The starting design was an antibody Fv modelled against the biotin carboxyl carrier protein subunit of a Bacteroidota acetyl-CoA carboxylase, with its third heavy-chain loop (CDR-H3) lying along a hydrophobic stretch of the target.

Target sequence: MAENTIYKPLIVHSAVYKTEYTRKYENRIKWEKPDENKILSFIPGTIIGIQAKEGQKLKEGDVILILEAMKMHNKVQMPFDGKVVKIYVTKGEKIPKMHLMLEVERI

Starting design: VH: QVQLVESGGGLVKPGGSLRLSCAASGFTFSDYKMNWVRQAPGKGLEWVGRIRPKRDGGTTDHAAPVKGRFAISRDDSENTLYLQMNSLKTEDTAVYYCTTEGGPYGLYYLRTFGVWGQGTMVTVSS VL: DIQMTQSPSSLSASVGDRVTITCRAGQSVGFPVNWYQQKPGKAPKLLIYATLHLQSGVPSRFSGSGSGTDFTLTISSLQREDFATYYCQQAYRGFSFGGGTKVEIK

Computed backbone of the complex, before any changes:
Amino acid sequence: MAENTIYKPLIVHSAVYKTEYTRKYENRIKWEKPDENKILSFIPGTIIGIQAKEGQKLKEGDVILILEAMKMHNKVQMPFDGKVVKIYVTKGEKIPKMHLMLEVERI
Amino acid sequence: QVQLVESGGGLVKPGGSLRLSCAASGFTFSDYKMNWVRQAPGKGLEWVGRIRPKRDGGTTDHAAPVKGRFAISRDDSENTLYLQMNSLKTEDTAVYYCTTEGGPYGLYYLRTFGVWGQGTMVTVSS
Amino acid sequence: DIQMTQSPSSLSASVGDRVTITCRAGQSVGFPVNWYQQKPGKAPKLLIYATLHLQSGVPSRFSGSGSGTDFTLTISSLQREDFATYYCQQAYRGFSFGGGTKVEIK
């Protein structure tokens, strides 16, 4: 288990980490495997384009969608070769950080 | 404690070969994309190549200067990453680092090099 | 490959100074720009990922920002332990590093 769990939302999978956020959730957090298939926003922003379609097969690095934040266009990329299962966002939508944008699966 | 430890560096003549090892501990090595990065003495960082987890096909990418000469492999049962270097040139002289690639839970699509080894020195000279 | 042009190549500063290091990408790369710190004889260490997020354990005096092709690492009040070489890296298409910025004590 790498100490690389850098981002700490209210729910975190790291086995030994202790921060202010964990005080309220220590007894609620059940052990679960990280869900690599869920693509969450890393920053609040606006969806300005969605290049991917549900059911589409994509290769690692292919652009899935564009999230605009702080006047910068982030081209969110496919993390592995796989298929787009579900898209939860629409063009023009403003989303908070850690918002589920889409779901993918390995081929 | 998360750790990467490189070994196998040394002095080799041009045209020779070396195999570097990177021993991983303290994390689930088989889940991670792994990279090699090198640094010539007094110079900057240069990406060498990457290998994907076996569940993603175990495929590799290499930087142009080393493509066809270097090969990256992994042994998940021994938690070890390898760099096979063939047809070595003097410009391959560098400290070689192994590093992880990924991001935090839910954000692993962010491609960052979060954990680094201490490096192993490869010197290619006559 | 996307070239990252980092400036300055070196700078001298005093403890307490505000330090700014810039990196320009040869084409727009969005948010996958990372920053690393390297002290002499040591491996690089991740400081900032995705342009603006601090790695765990990195002091808040470090910050990152970016606009299109231009990216900045700022140290708001330089400390003794911050004298090091800093590298930017794009991770949008392959991986490429800037040439580095050596921050030296004045």
């Amino acid at each position: 288990m790498a100490e690389n769990t850098i981002y700490k939302p209210l729910i975190v999978h790291s086995a030994v980490y202790k921060t202010e956020y964990t005080r309220k959730y220590e007894n609620r957090i059940k052990w679960e495997k990280p869900d690599e298939n869920k693509i969450l926003s890393f920053i609040p922003g606006t969806i300005i384009g969605i290049q991917a379609k549900e059911g589409q097969k994509l290769k690692e690095g292919d652009v899935i969608l564009i999230l605009e934040a702080m006047k910068m266009h982030n081209k969110v990329q496919m993390p592995f070769d796989g298929k787009v299962v579900k898209i939860y966002v629409t063009k023009g939508e403003k989303i908070p950080k850690m918002h589920l944008m889409l779901e993918v699966e390995r081929i | 404690q998360v750790q990467l430890v490189e070994s196998g560096g040394g002095l080799v003549k041009p045209g020779g070969s070396l195999r570097l090892s990177c021993a991983a501990s303290g994390f689930t090595f088989s889940d991670y994309k792994m990279n090699w990065v090198r640094q010539a003495p007094g110079k900057g960082l240069e990406w060498v190549g990457r290998i994907r987890p076996k569940r993603d096909g175990g495929t590799t990418d290499h930087a142009a200067p080393v493509k066809g000469r270097f090969a990256i492999s992994r042994d998940d049962s021994e938690n070890t990453l390898y760099l096979q270097m063939n047809s070595l040139k003097t410009e391959d002289t560098a400290v070689y680092y192994c590093t992880t690639e990924g991001g935090p839970y839910g954000l692993y699509y962010l491609r960052t090099f979060g954990v680094w080894g201490q490096g192993t020195m490869v010197t290619v000279s006559s | 490959d996307i070239q990252m042009t980092q400036s300055p190549s070196s700078l001298s500063a005093s403890v307490g100074d505000r330090v700014t290091i810039t990196c320009r990408a040869g084409q727009s790369v969005g948010f996958p720009v990372n920053w690393y710190q390297q002290k002499p004889g040591k491996a690089p260490k991740l400081l900032i990922y995705a342009t603006l997020h601090l790695q765990s354990g990195v002091p808040s005096r470090f910050s990152g920002s970016g606009s299109g092709t231009d990216f900045t690492l700022t140290i708001s009040s330089l400390q003794r332990e911050d004298f090091a070489t800093y590298y930017c890296q794009q991770a949008y298409r392959g991986f490429s590093f800037g040439g580095g910025t050596k921050v030296e004590i004045k």

Numbering is sequential along each chain; binder residues are prefixed VH or VL, and unprefixed residues belong to the target. CDR-H3 and the light chain converged on F42, while VH K33, VH R50 and VH R52 formed salt bridges with E60. All structures and binding effects described here were predicted by computation, not measured. Each variant was built on, and compared with, the best design so far, termed the reference.

Variant 1 combined VH L110→I, at a CDR-H3 residue packed against F42, with VL R93→F, at a CDR-L3 residue with no steady target contact. It was a predicted improvement and became the reference. The pose shifted, but the isoleucine still met F42 and the phenylalanine made no lasting contact, so the contacts did not explain the gain.

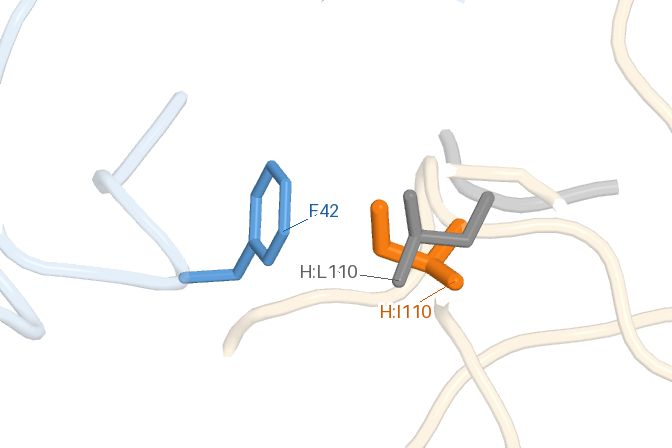
VH L110→I beside F42, with the old side chain in gray, the new one in orange and the target in blue. Here and below, any dashes link polar atoms that lie close in one sampled model; the text counts only contacts that most of the models share.

Variant 2 carried VH P104→S, VH L107→A and VL G30→S. The proline had no steady contact, the leucine lay against L40, F42 and M98, and the CDR-L1 glycine grazed M72, H73 and N74. The set was predicted to weaken affinity. Neither serine added a firm contact, and the alanine only brushed K38, L40 and F42, suggesting that this hydrophobic patch needed a larger side chain.

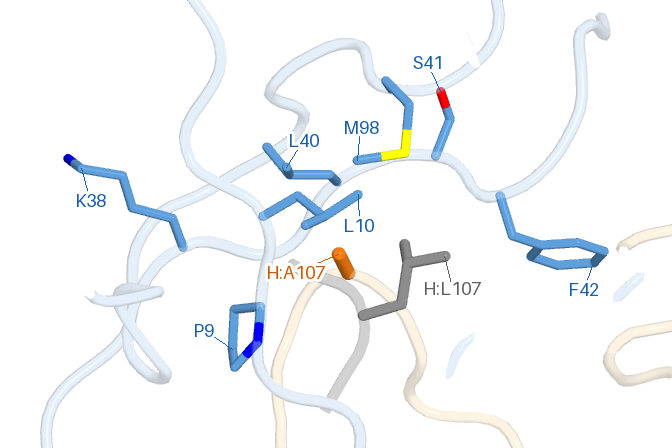
VH L107→A near K38, L40, F42 and M98.

Variant 3 introduced VH Y108→M, VH Y109→F and VL H53→F. The first tyrosine packed on E36 and P79, the second on I39, L40, F42, V76 and P79, and the CDR-L2 histidine on K97; they hydrogen-bonded to the backbone of E36, L40 and F42, respectively. Following these replacements, computed binding was reduced. The methionine moved to F42, VH F109 packed only on Q77, and VL F53 met F42 and I43. None of the new side chains could replace those hydrogen bonds, which may have loosened the fit.

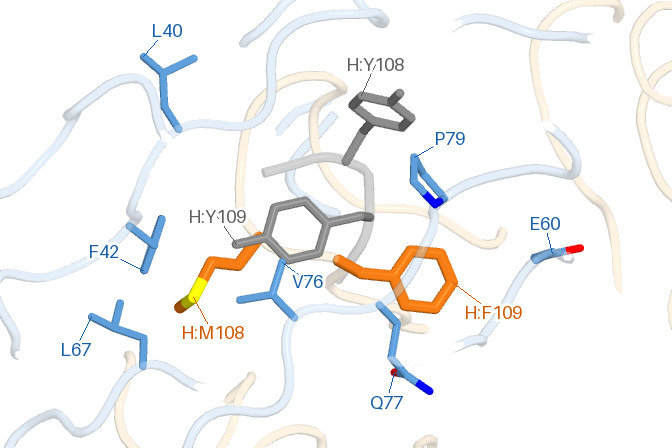
VH Y108→M and VH Y109→F near L40, F42, Q77 and P79, with the old binder laid onto the new pose.

Variant 4 comprised VH Y105→P, VH Y108→P and VL P32→K. VH Y105 skimmed W31, P34 and M98, VH Y108 engaged E36 and P79, and VL P32 grazed N74. Predicted affinity improved, and all three were carried forward. VL K32 hydrogen-bonded to Q77 and the K75 backbone, VH P108 packed on E36, I39 and P79, and VH P105 brushed P9 and M98. VH G106 and VH Y109 gained bonds to the backbone of L40 and F42, respectively. The prolines may have stiffened CDR-H3 in a suitable shape while the lysine supplied a polar anchor.

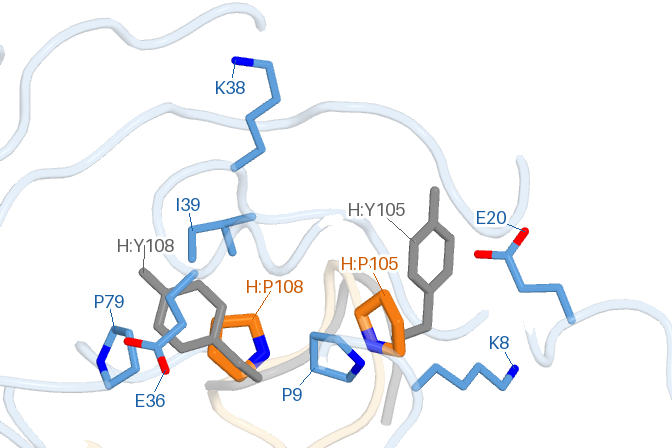
VH Y108→P and VH Y105→P near P9, E36, I39 and P79.

Variant 5 brought together VH L107→Y, VL H53→F and VL Y92→L. The leucine rested on L40, F42 and M98, the histidine bonded to K97 and the F42 backbone, and the CDR-L3 tyrosine grazed K75. Against the reference, this variant likely won on modelled binding, and it took its place. VH Y107 covered L40, S41 and F42, VL F53 packed on F42, and VL L92 packed on K75 while its backbone bonded to Q77. Aromatic packing around F42 plausibly helped, although VL H53→F had also appeared in variant 3 and could not be credited alone.

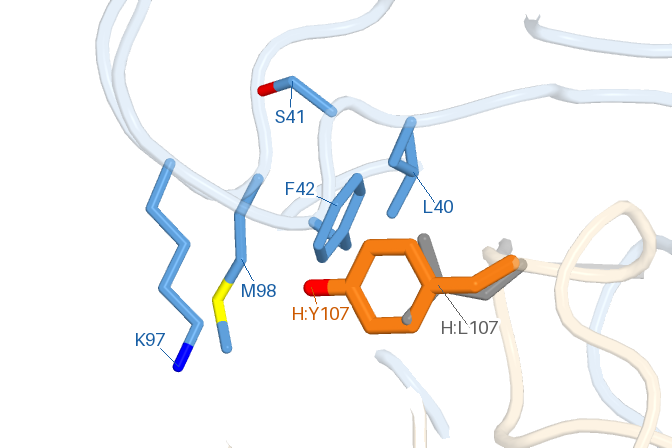
VH L107→Y beside L40, S41, F42 and M98.

Variant 6 contained VH R55→Q, VH P104→Y and VL G30→Y. The CDR-H2 arginine paired with E36 and lay against the like-charged R106, the proline had no steady partner, and the glycine skirted M72 to N74. The prediction was a large regression. The glutamine kept R106 but lost the salt bridge, and VH Y104 found no partner. VL Y30 reached H73 and K75, but neighbouring contacts with I43 and K75 disappeared, suggesting that its bulk displaced the light chain.

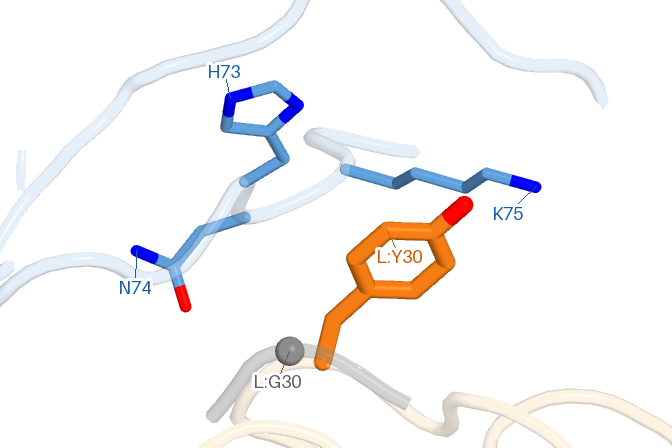
VL G30→Y beside H73, N74 and K75.

Variant 7 altered the same positions, near E36 and M72 to N74, with VH R55→D, VH P104→G and VL G30→N. It was predicted to weaken affinity greatly. No reliable pose emerged, so any explanation was speculative: aspartate might have repelled E36, and glycine might have made CDR-H3 too flexible.

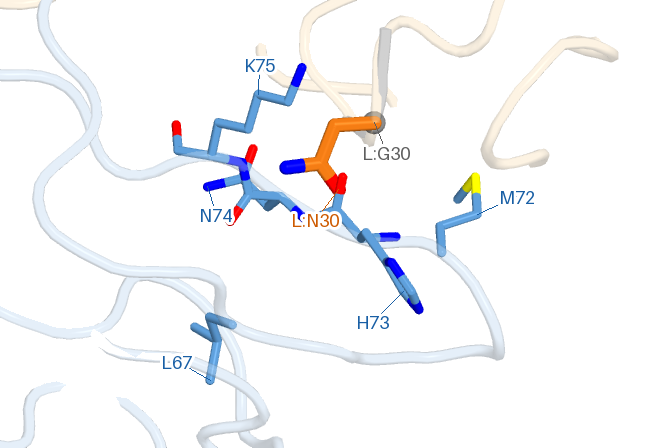
VL G30→N near M72, H73, N74 and K75, with the variant laid onto the earlier design's pose.

Variant 8 combined VH F27→I, VH I110→S and VL S56→K. The CDR-H1 phenylalanine packed on I6, the isoleucine on F42, and the CDR-L2 serine had no steady contact. Following these replacements, computed binding was sharply reduced. VH I27 left I6, VH S110 merely brushed Y7, and VL K56 grazed L10. VH Y107 also lost F42, so a small polar residue at VH 110 may have undermined the hydrophobic centre of the interface.

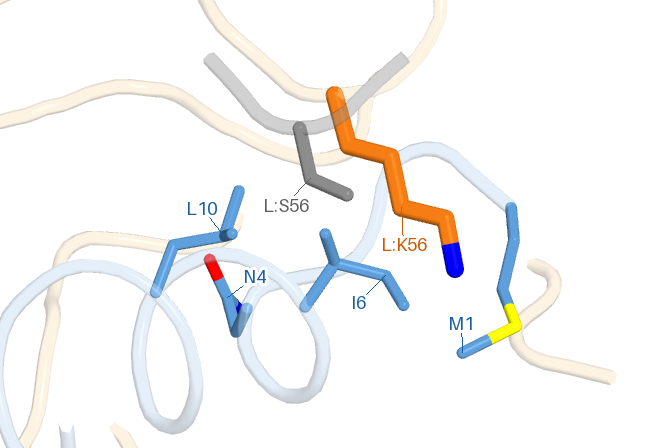
VL S56→K near M1, N4, I6 and L10.

Variant 9 paired VH F27→L with VH V115→I, both at residues packed on I6. Predicted affinity was roughly maintained, and the reference was kept. The leucine lost I6 while the isoleucine retained it, suggesting that this peripheral patch tolerated some rearrangement.

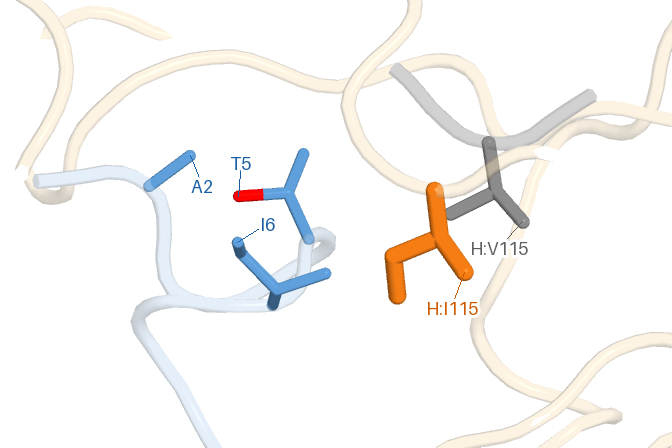
VH V115→I near A2, T5 and I6.

Variant 10 carried VH P105→D, VH I110→V and VL F31→W. The proline now lay on I11 and P34, the isoleucine on F42, and the phenylalanine among F42, I43, A69, M70, M72 and N74. Against the reference, it likely lost by a wide margin on modelled binding. The aspartate made no steady contact, the valine kept F42, and the tryptophan kept all but M70. The backbone bond between VH G106 and L40 also vanished, perhaps because CDR-H3 sat differently without its proline.

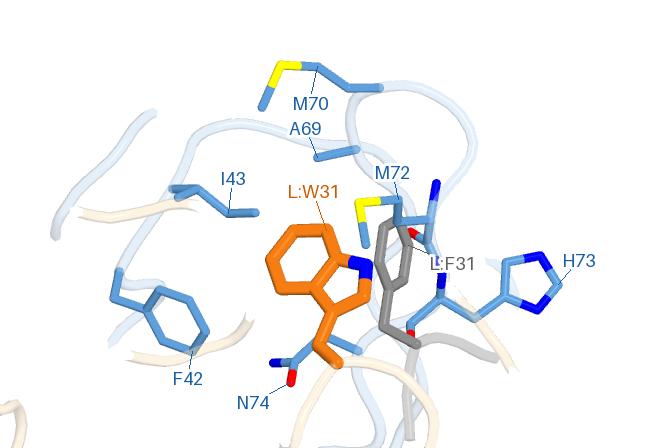
VL F31→W among F42, I43, A69, M70, M72 and N74.

Variant 11 introduced VH F27→L, VH G114→S and VL G30→L, at residues that respectively packed on I6, grazed T5 and skirted M72 to N74. It was a large predicted regression. Neither new VH residue held the target, and VL L30 took up K75 as VL L92 lost it. Since VH F27→L had been tolerated in variant 9, suspicion fell on the glycines, which may have allowed close approach or unusual backbone angles.

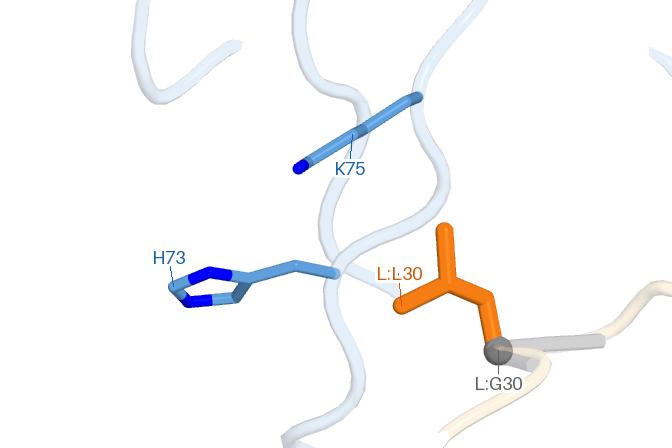
VL G30→L near H73 and K75, with the old binder laid onto the new pose.

Variant 12 paired VH Y109→W with VL S56→L. The tyrosine packed on I39, F42, V76, Q77 and M101 and bonded to the L40 and F42 backbone; the serine had no steady contact. The pair was predicted to weaken affinity greatly. The leucine found no partner, while the tryptophan packed on I39, F42, N74 and V76 without those bonds, and VH G106 lost its bond to L40. A larger ring apparently could not substitute for a well-placed hydroxyl.

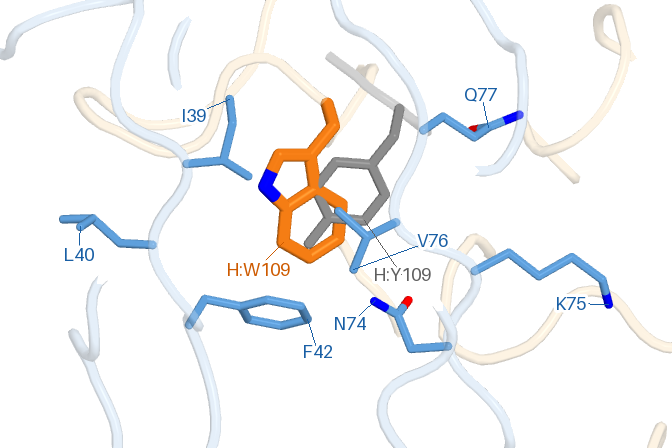
VH Y109→W among I39, L40, F42, N74 and V76.

Variant 13 comprised VH Y32→L, at a CDR-H1 residue resting on I6, and VL L92→W, at one engaging K75 and Q77. Following these replacements, computed binding was reduced. The leucine only brushed S14. The tryptophan packed on K75 and Q77 and kept the backbone bond, but VL K32 lost its bond to K75, possibly through crowding.

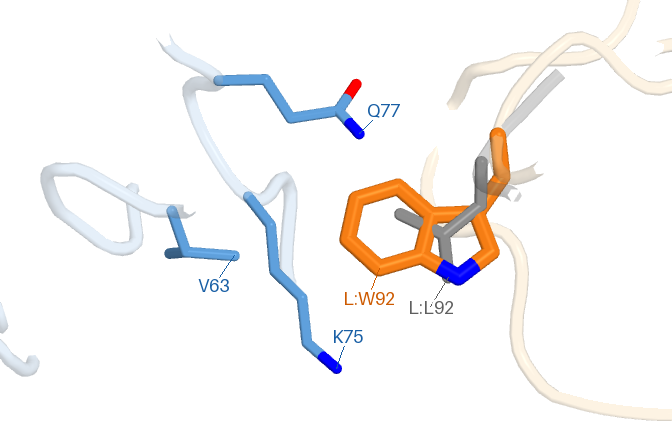
VL L92→W near V63, K75 and Q77.

Variant 14 contained VH R111→K, VL F53→T and VL L92→S. The CDR-H3 arginine grazed E60 and Q77, the phenylalanine packed on F42, and the leucine engaged K75 and Q77. Predicted affinity worsened. The lysine made no steady contact, and the threonine and serine only skimmed F42 and Q77, respectively. Although VL Y49 moved against F42, the small polar side chains probably buried too little surface.

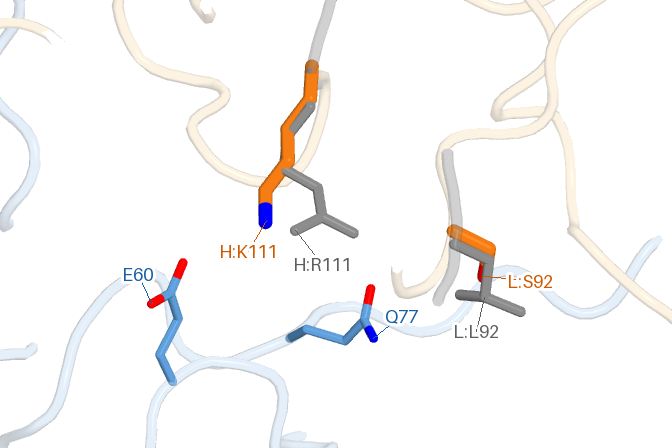
VL L92→S and VH R111→K near E60 and Q77, with the old binder laid onto the new pose.

Variant 15 combined VH Y109→F with VL K32→V, at the residues bonded to L40 and F42 and to K75 and Q77, respectively. Against the reference, it likely lost heavily on modelled binding. The phenylalanine still packed on I39, F42 and V76, but the valine had no steady contact and the hydrogen bonds at both positions were gone. Packing alone appeared insufficient, though the two effects could not be separated.

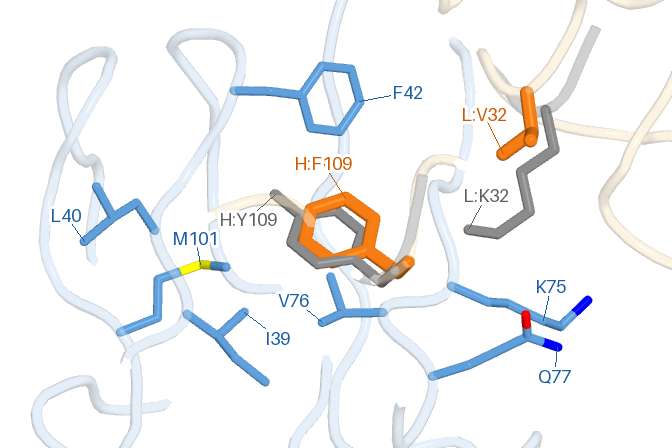
VH Y109→F and VL K32→V near L40, F42, K75, V76 and Q77.

Variant 16 altered CDR-L2 with VL L52→A, at a residue packed on M70, and VL S56→I, at one without steady contact. The prediction was a large regression. The alanine only grazed P9 and the isoleucine found no partner. Losing M70 may have mattered, but so modest a change in contacts did not readily explain the size of the drop.

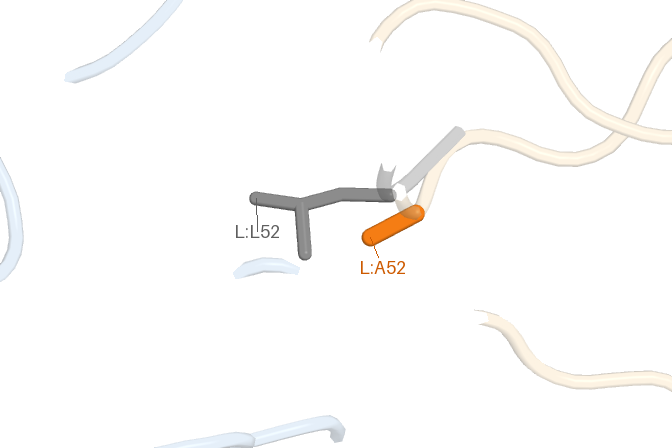
VL L52→A, with the old binder laid onto the new pose and no target residue close enough to be drawn.

Variant 17 carried VH P104→I, VH Y109→F and VL F31→V. The proline had no steady partner, the tyrosine bonded to the L40 and F42 backbone, and the phenylalanine spanned F42, I43, A69, M70, M72 and N74. The set was predicted to weaken affinity. VH I104 made no lasting contact, and VH F109 again packed without hydrogen bonding. The valine gave up A69 and M72 but gained a backbone bond to N74, while VL A50 and VL F53 left F42. The missing hydroxyl and thinner packing probably both contributed.

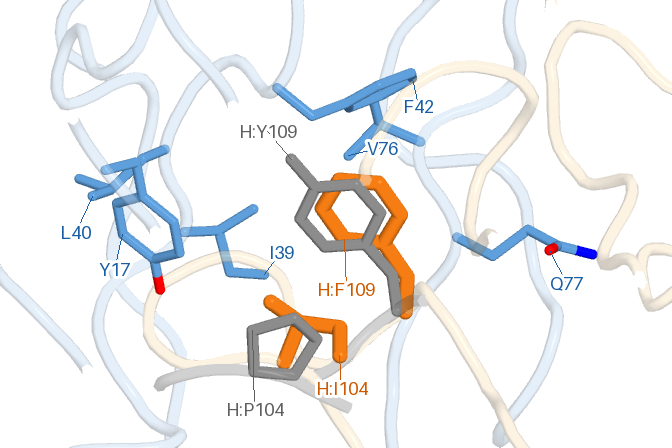
VH Y109→F and VH P104→I near I39, L40, F42, V76 and Q77, with the old binder laid onto the new pose.

The best design overall was variant 5, which had a confidently modelled interface and was predicted to bind far better than the start. It carried VH Y105→P, VH L107→Y, VH Y108→P and VH L110→I, together with VL P32→K, VL H53→F, VL Y92→L and VL R93→F.

Final design: VH: QVQLVESGGGLVKPGGSLRLSCAASGFTFSDYKMNWVRQAPGKGLEWVGRIRPKRDGGTTDHAAPVKGRFAISRDDSENTLYLQMNSLKTEDTAVYYCTTEGGPPGYPYIRTFGVWGQGTMVTVSS VL: DIQMTQSPSSLSASVGDRVTITCRAGQSVGFKVNWYQQKPGKAPKLLIYATLFLQSGVPSRFSGSGSGTDFTLTISSLQREDFATYYCQQALFGFSFGGGTKVEIK

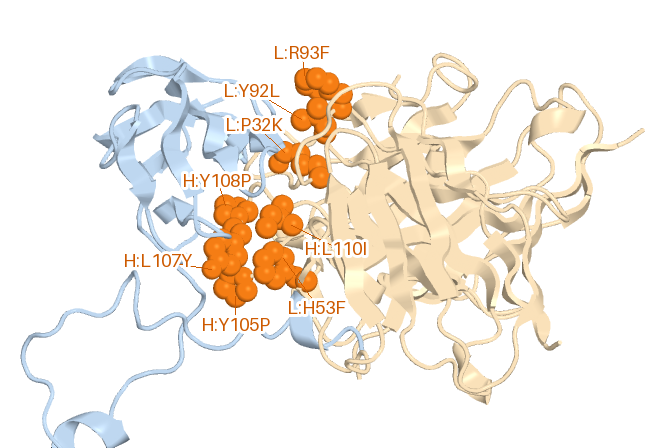
The final complex, with the target in pale blue, the binder in pale orange and the side chains that differ from the start as orange spheres.

Because replacements were always made in groups, preferences at single positions remained inferences. The predictions favored enclosing F42 with aromatic and branched hydrophobic side chains: VH Y107, VH I110, VL F31 and VL F53, with VL L52 on nearby M70. They also favored hydrogen bonds to the target's exposed backbone, from VH G106 and VH Y109 at L40 and F42, and from VL K32 at K75, alongside a medium-sized leucine at VL 92. Prolines at VH 105 and VH 108 suited CDR-H3, and the basic residues facing E60 and E36 persisted in every improved design.

The predictions disfavored small or polar substitutes around F42, and phenylalanine or tryptophan in place of VH Y109. Every variant that replaced VL G30, VH P104 or VL S56 also fared worse, although these residues made little or no contact and were never changed alone. Above all, the models favored a snug hydrophobic fit around F42 held by backbone hydrogen bonds, without added bulk beside H73 and K75.